The target is a DUF4252 domain-containing protein from Cytophagales.

Target sequence: MKKLVILILVCWGCGGKLSDEQRKRLHDGMATQDIKRISDADMQAAALKFGQSVFADLQKIDKSLSKKTKMDSFAAKRDLRIFMLEPNDSTLLEIEKALVDAYVTGTDIGMVGENLQNIGEDSILFTKPVFKDKPDGSQQFSYAIGIKMAKKTVILASPSL

Starting binder: PSEVEVEIFEGEDAREKAREGAERFLREKAKAANIYVPRNEKLLEEVFEVGEEVVKEEGRKDLEIVYLKTESGIPVLRVRRVREEEQ

Computed backbone of the complex, before any changes:
């Protein structure tokens, strides 16, 4: 009987390695695994979903997406920056001008989608175009709706991140 | 140089622990501060706010924050001195 206890103690003689593993497990609630970047794909997917949700909610209060006062009030209540990207607006950032140009050209060649752009290190810009139907059945780009969100806002809103 | 590791388990001292981790990173000239915070909205906001405060202080334009996670999804706020080359 007593000799089995001694054998068990000898097996625990690698305590340095077990102690490191035990310390790792004690951190399990907070940091049990290697740290890695939130992938650009995961961040973009979350930002897209958040931007789509915000856009849908905005459209519920302003179906035509044309009433700047309502848009500004909505944005202020949500602590977001929401604005119109118009083709000839000289106050736009270079990246915003490039997006507008792409939408204008895309209407001619079929580019009509939502877009995400990183803005610096800490922000993401969601854009979605607004089109006007023409009498000939085609569509003409009017402007895009931009929703600028901090990455921290996307992370807080996205439990899966 | 090693990294400073800070683990936030409880909310009462979360801001203070996060701030001390960042200050220790600066004082010890460590490679980074890694601040682990559970996915609790109040704790996340407090820790992220501390990170923004630290990198926005005068004379600290050489600091940045990076948003990371563990494999199990536990959020990590990293504060580092110099932008690292991307992989």
């Amino acid at each position: 009987m007593k000799k089995l206890v001694i054998l068990i103690l000898v097996c625990w003689g690698c305590g340095g390695k077990l102690s490191d593993e035990q310390r790792k497990r004690l951190h399990d609630g907070m940091a049990t695994q290697d740290i890695k970047r939130i992938s650009d794909a995961d961040m973009q997917a979350a930002a897209l979903k958040f931007g789509q949700s915000v856009f849908a909610d905005l459209q519920k209060i302003d179906k035509s997406l044309s009433k700047k006062t309502k848009m500004d009030s909505f944005a202020a209540k949500r602590d977001l920056r929401i604005f119109m990207l118009e083709p000839n607006d000289s106050t736009l950032l270079e990246i915003e001008k490039a997006l507008v140009d792409a939408y204008v050209t895309g209407t001619d060649i079929g580019m009509v989608g939502e877009n995400l752009q990183n803005i610096g290190e800490d922000s993401i810009l969601f854009t979605k175009p607004v089109f006007k139907d023409k009498p000939d059945g085609s569509q003409q780009f009017s402007y895009a709706i931009g929703i600028k969100m901090a990455k921290k806002t996307v992370i807080l809103a996205s439990p899966s991140l | 140089p090693s990294e400073v590791e800070v683990e936030i388990f409880e909310g009462e001292d979360a801001r203070e622990k996060a701030r001390e981790g960042a200050e220790r990173f600066l004082r010890e000239k460590a490679k980074a501060a890694n601040i682990y915070v559970p996915r609790n909205e109040k704790l996340l906001e407090e820790v992220f706010e501390v990170g923004e405060e630290v990198v926005k202080e005068e004379g600290r334009k050489d600091l940045e924050i990076v948003y990371l996670k563990t494999e199990s999804g536990i959020p990590v706020l990293r504060v580092r001195r110099v932008r690292e080359e991307e992989q």

None of these binders has been made or tested, so all structures and binding effects are predictions.

## Trial 1: P38E and E71Y

Both swaps fall in loops of the starting binder, which cannot be reliably placed on the target, so the original contacts are unknown. Predicted affinity falls. The variant has no dependable position either, leaving the decline unexplained.

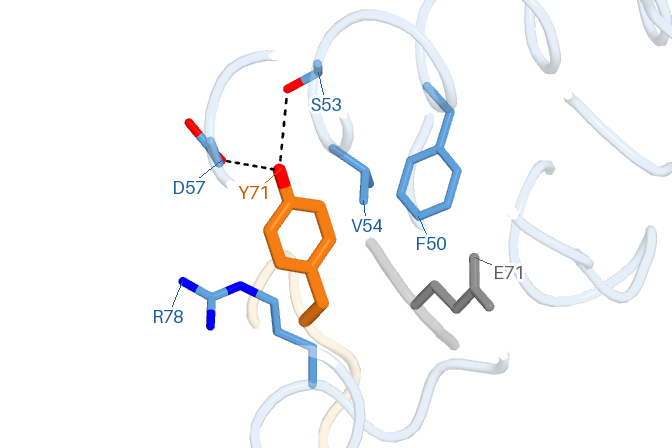
E71Y near target Phe50, Asp57 and Arg78, with the old binder overlaid on the new pose (old side chain gray, new orange, target blue). The close-ups each come from a single predicted structure, whose polar contacts are dashed; the discussion ignores those that don't recur across predictions.

## Trial 2: N34D and E71K

These swaps add a negative charge to the starting binder's second strand and reverse a loop charge. The variant is predicted to bind worse, again with no trustworthy contacts to interpret.

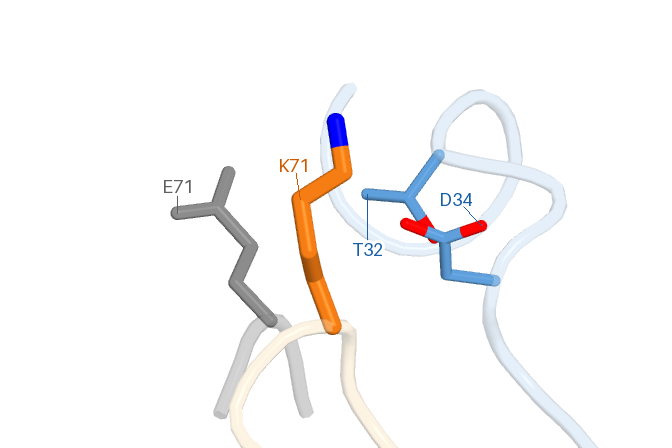
E71K near target Thr32 and Asp34, with the old binder overlaid on the new pose.

## Trial 3: N34A and Y67W

One side chain shrinks in the binder's second strand and another grows in the third. Together they are predicted to weaken binding. Placement remains uncertain, and the starting design stays.

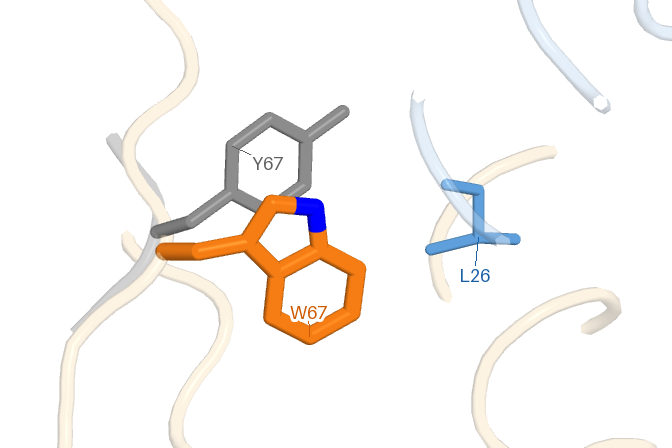
Y67W near target Leu26, with the old binder overlaid on the new pose.

## Trial 4: E7T and E86Y

The binder gives up glutamates in its first strand and its tail, neither with known partners. Predicted affinity drops, and no convincing complex emerges to show why.

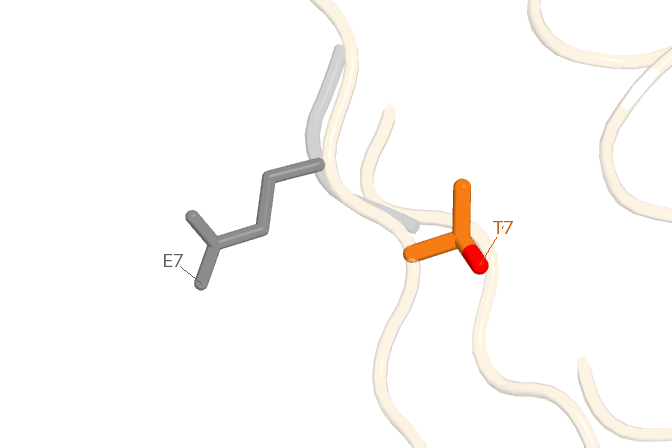
E7T, with the old binder overlaid on the new pose and no target residue nearby.

## Trial 5: E49D and L68M

An acid shortens in the starting binder's second helix, and a leucine in its third strand becomes a flexible methionine. The variant is predicted to bind better and becomes the current lead.

It adopts a well-defined position, with Asp49 forming a salt bridge to target Lys152 and Met68 lying against target Ile35, Lys36 and Arg37. Charge pairing and adaptable packing along the target strand could both contribute.

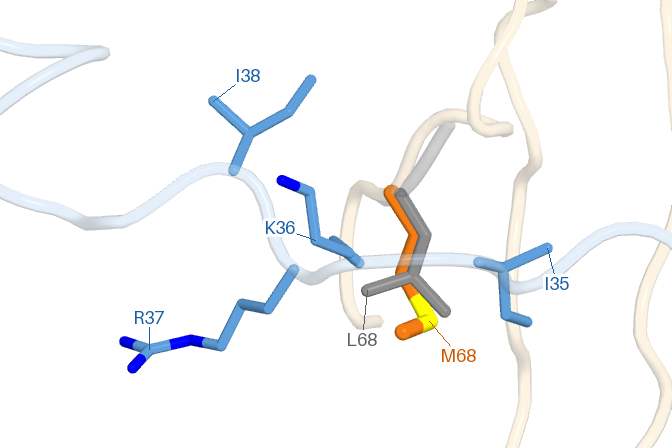
L68M beside target Ile35, Lys36, Arg37 and Ile38.

## Trial 6: Y36G and I74T

Binder Tyr36, in the second strand, rests on target Met30 and Ile35, while Ile74, in the fourth, meets target Ile8 and Met30. Predicted affinity falls sharply. The complex becomes uncertain, plausibly because both swaps strip nonpolar cover from Met30.

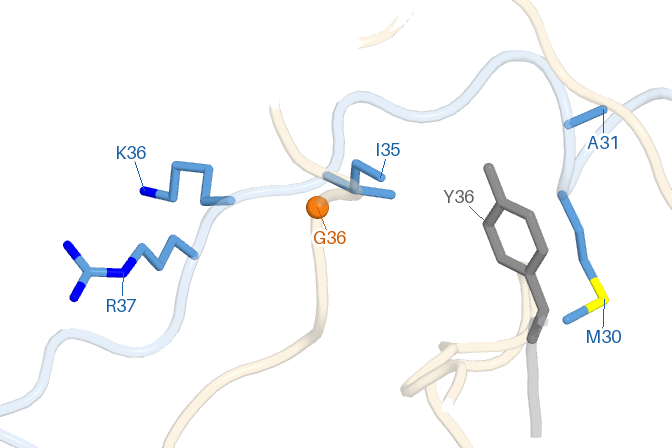
Y36G near target Met30 and Ile35, overlaid on the earlier pose.

## Trial 7: E10V and F48L

Binder loop residue Glu10 forms a salt bridge with target Arg23, and Phe48, in the second helix, leans on target Lys152. This variant is predicted to bind far worse and loses its defined position. Valine cannot pair with arginine, and leucine offers less surface to lysine's hydrocarbon stem, so either could be responsible.

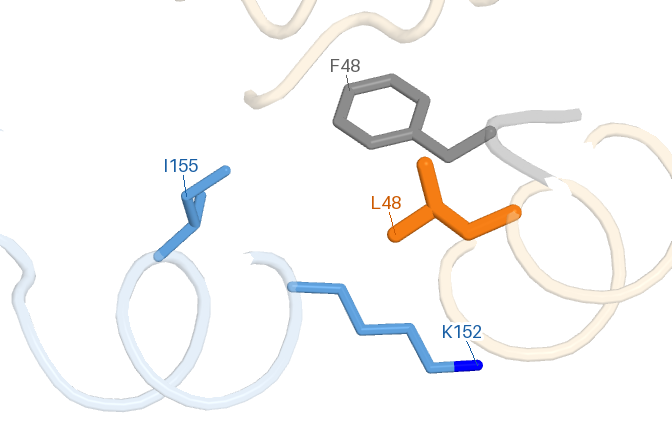
F48L beside target Lys152 and Ile155.

## Trial 8: R39M and K69A

From a binder loop, Arg39 hydrogen-bonds to the backbone of target Ile155 and Leu161 and touches Pro159. Binder Lys69, in the third strand, pairs backbone to backbone with target Lys36 and contacts Leu161.

The swaps are predicted to weaken binding greatly, leaving no reliable placement. Methionine lacks arginine's hydrogen-bond donors and alanine lacks lysine's reach, which may release the target's C-terminal end.

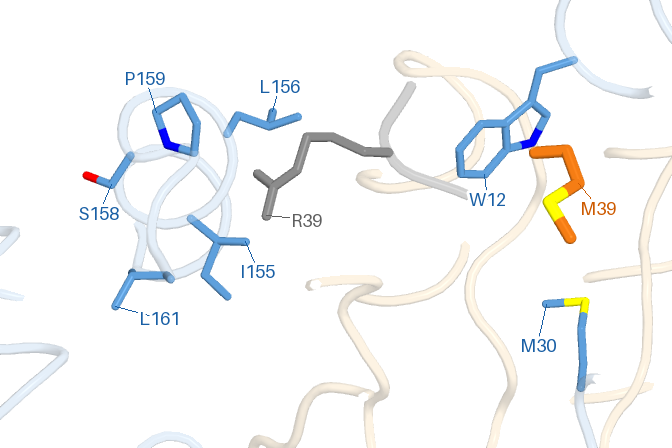
R39M near target Ile155, Pro159 and Leu161, overlaid on the earlier pose.

## Trial 9: F9N and S72N

Both positions lie in binder loops. Phe9 has no consistent partner, whereas Ser72 hydrogen-bonds to target Gln33. Predicted affinity is about unchanged, and the current lead stays.

The binder shifts, with Asn72 bonding to target Arg25 and Asn9 grazing target Leu18 and Leu26. Binder Thr70 leaves Gln33, but binder Phe48 and Lys69 reach target Ile155 and Ile38, respectively. Gains and losses may cancel.

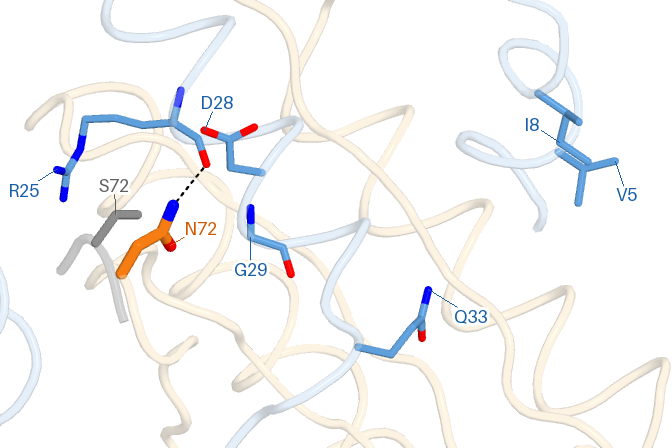
S72N near target Arg25 and Gln33.

## Trial 10: L44E and E52Q

In the binder's second helix, Leu44 sits against target Lys152 and Leu156. Glu52 forms a salt bridge with Lys152, though it also lies near the like-charged target Asp122.

The variant is predicted to bind much worse, and its placement is unresolved. Putting charge on a nonpolar contact and removing the salt bridge probably outweigh any relief from repulsion.

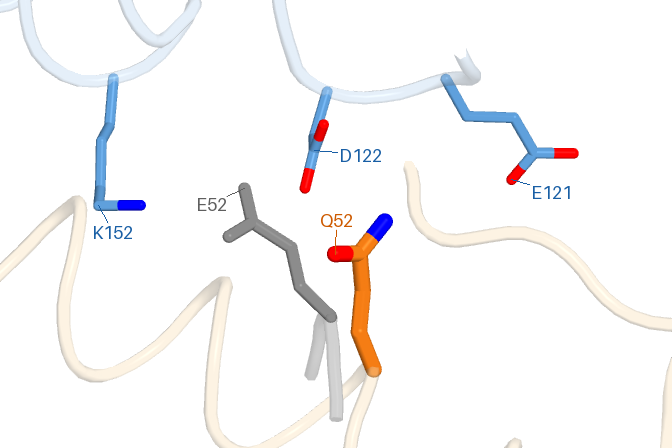
E52Q near target Asp122 and Lys152, overlaid on the earlier pose.

## Trial 11: L44A and K69Q

These swaps shorten binder Leu44, which covers target Lys152 and Leu156, and neutralize binder Lys69, beside target Lys36 and Leu161. Predicted affinity falls steeply, and the complex is no longer well defined. Glutamine can still pair through its backbone, so lost side-chain packing or charge is the likelier cause.

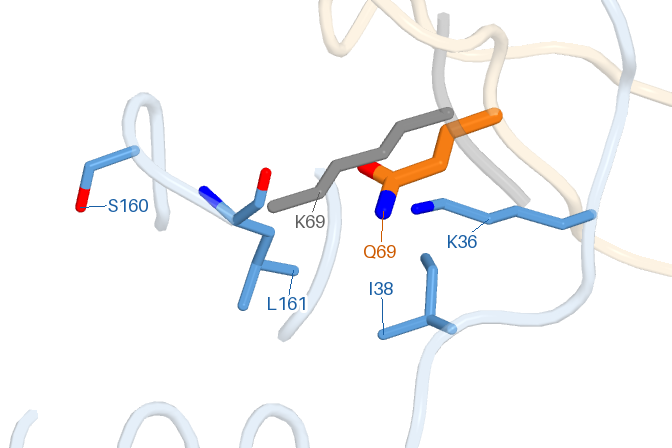
K69Q beside target Lys36, Ile38 and Leu161.

## Trial 12: K56M and K69P

Binder Lys56, on the second helix, forms a salt bridge with target Asp122, while binder Lys69 pairs with target Lys36. Replacing both is predicted to weaken binding severely, with no dependable position remaining. Methionine is uncharged and proline lacks a backbone NH, so both attachments may suffer.

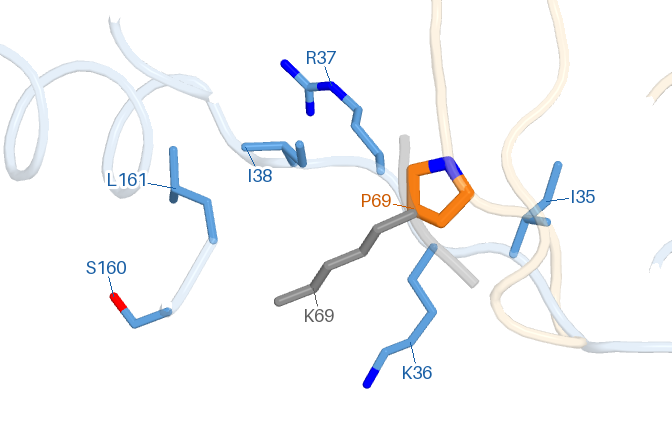
K69P near target Lys36 and Leu161, overlaid on the earlier pose.

## Trial 13: R39P and V66F

Binder Arg39 holds the backbone of target Ile155 and Leu161, and Val66, in the third strand, touches target Arg37. The variant is predicted to bind far worse and cannot be placed reliably. Like methionine, proline cannot supply arginine's hydrogen bonds, although the bulky phenylalanine may share responsibility.

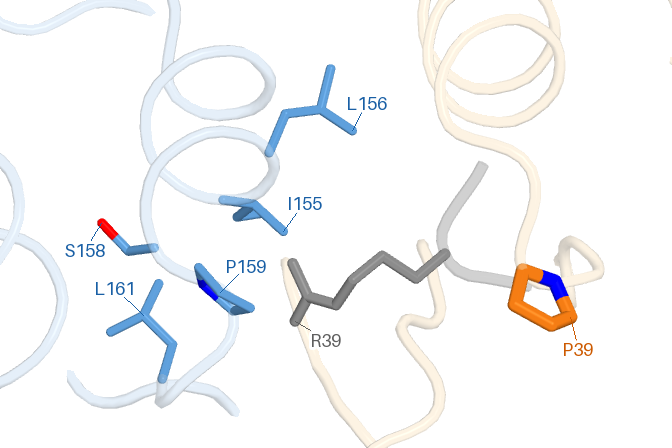
R39P near target Ile155, Pro159 and Leu161.

## Trial 14: E45W and I74M

Binder Glu45, in the second helix, only brushes target Lys152, and binder Ile74 contacts target Ile8 and Met30. Predicted affinity drops heavily, and the binding arrangement becomes uncertain. Tryptophan may crowd the helix face, or the strand may need isoleucine's particular shape, which neither methionine nor threonine reproduces.

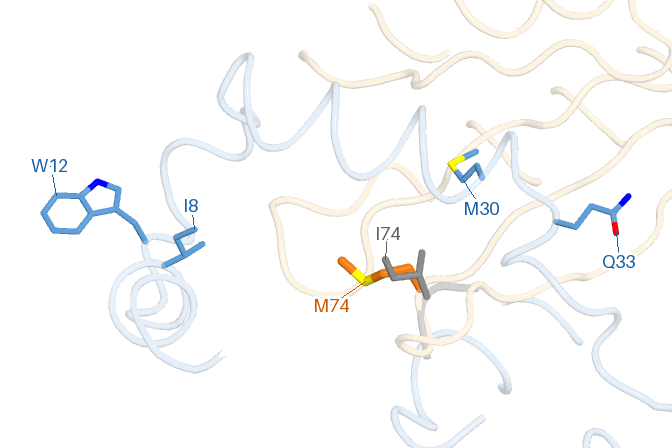
I74M near target Ile8 and Met30.

## Trial 15: G21A and V66E

Gly21, in the binder's first helix, makes no lasting target contact, while binder Val66 rests on target Arg37. Predicted affinity rises, making this variant the current lead.

Ala21 stays off the interface, and Glu66 only skims Arg37. Elsewhere, binder Phe9, Asn34 and Lys69 gain packing on target Leu18, Ile35 and Ile38, respectively, while binder Glu71 and Ile74 lose packing on target Asp34 and Ile8. Alanine may steady the helix, and glutamate may suit the positive surroundings, but neither effect is isolated.

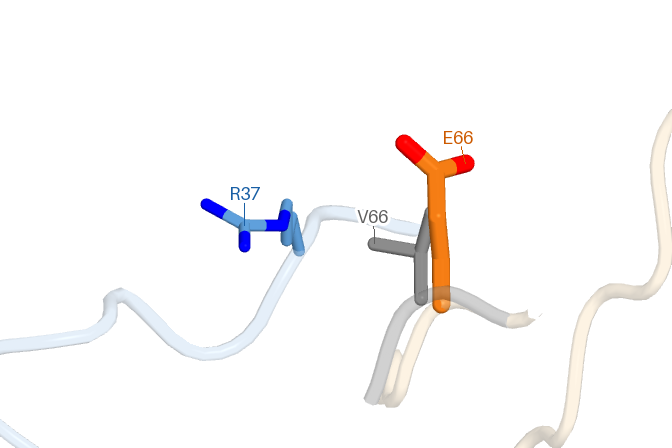
V66E beside target Arg37.

## Trial 16: V47A and D62G

Neither binder Val47, in the second helix, nor Asp62, in a loop, touches the target consistently. The swaps are predicted to strengthen binding and join the current lead.

The new residues also stay clear of the target. Binder Lys69 now lies against target Lys36 despite their like charges, and binder Asn34 leaves target Ile35. These contacts hardly explain the gain, which may reflect alanine's preference for helices or glycine's ease in turns.

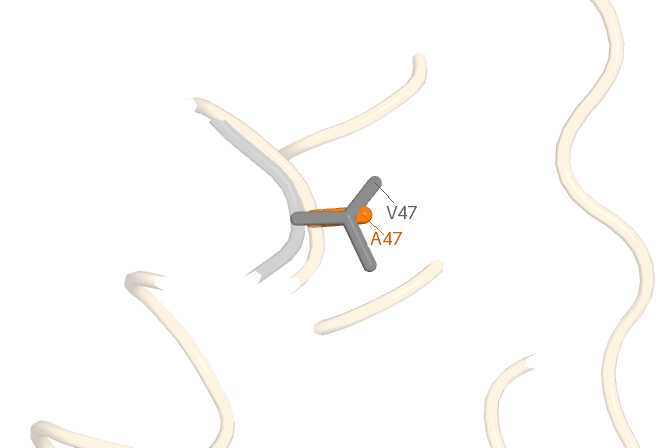
V47A, with no target residue nearby.

## Trial 17: F9R and M68Y

Binder Phe9 now nestles against target Leu18, Arg23 and Leu26, and binder Met68 lies along target Ile35, Lys36 and Arg37. The variant is predicted to bind about equally well and is not carried forward.

Tyr68 keeps methionine's partners, suggesting room for either side chain. Arg9 has no stable contact, but binder Glu7 moves its hydrogen bond from target His27 to the Met30 backbone, and binder Tyr36 reaches target Ala31. Such adjustments may compensate.

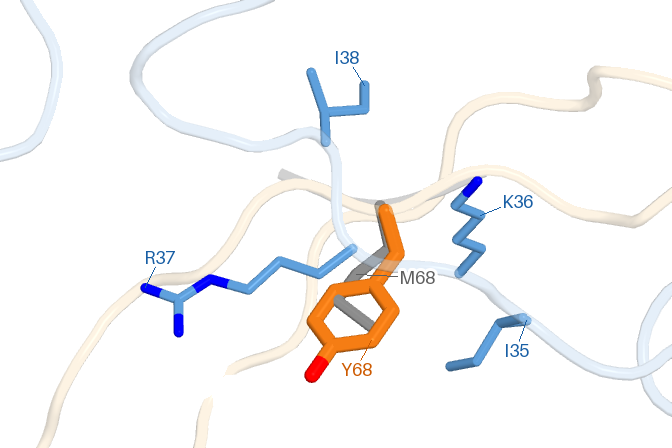
M68Y beside target Ile35, Lys36, Arg37 and Ile38.

## What the predictions favor

The best design comes from trial 16 and carries G21A, V47A, E49D, D62G, V66E and L68M. It is predicted to bind far better than the start, with a confidently modelled interface.

Final binder: PSEVEVEIFEGEDAREKAREAAERFLREKAKAANIYVPRNEKLLEEAFDVGEEVVKEEGRKGLEIEYMKTESGIPVLRVRRVREEEQ

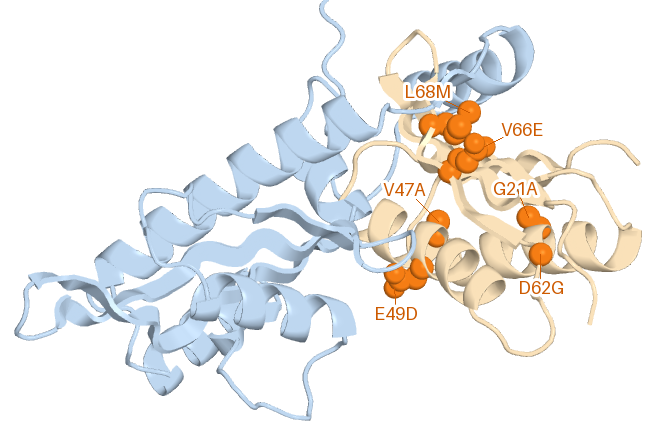
The final complex, with the target pale blue, the binder pale orange and changed side chains as orange spheres.

The predictions favor a binder strand whose Tyr67 and Lys69 pair with the backbone of target Ile38 and Lys36, with methionine or tyrosine between them. Binder Tyr36 supplies aromatic cover for target Met30 and Ile35, and Arg39 donates hydrogen bonds to the target's C-terminal backbone.

On the binder's second helix, they favor nonpolar Leu44 and Phe48 against target Leu156 and Lys152, acids at 49 and 52 for Lys152, and a positive charge at 56 for target Asp122. Binder positions 9 and 72 appear more tolerant.

Because every swap comes paired, individual effects remain inferences. The predictions most consistently argue against replacing binder Arg39, Leu44, Lys69 or Ile74, and also caution against trimming the aromatic contacts at 36 and 48 or removing the helix's salt bridges.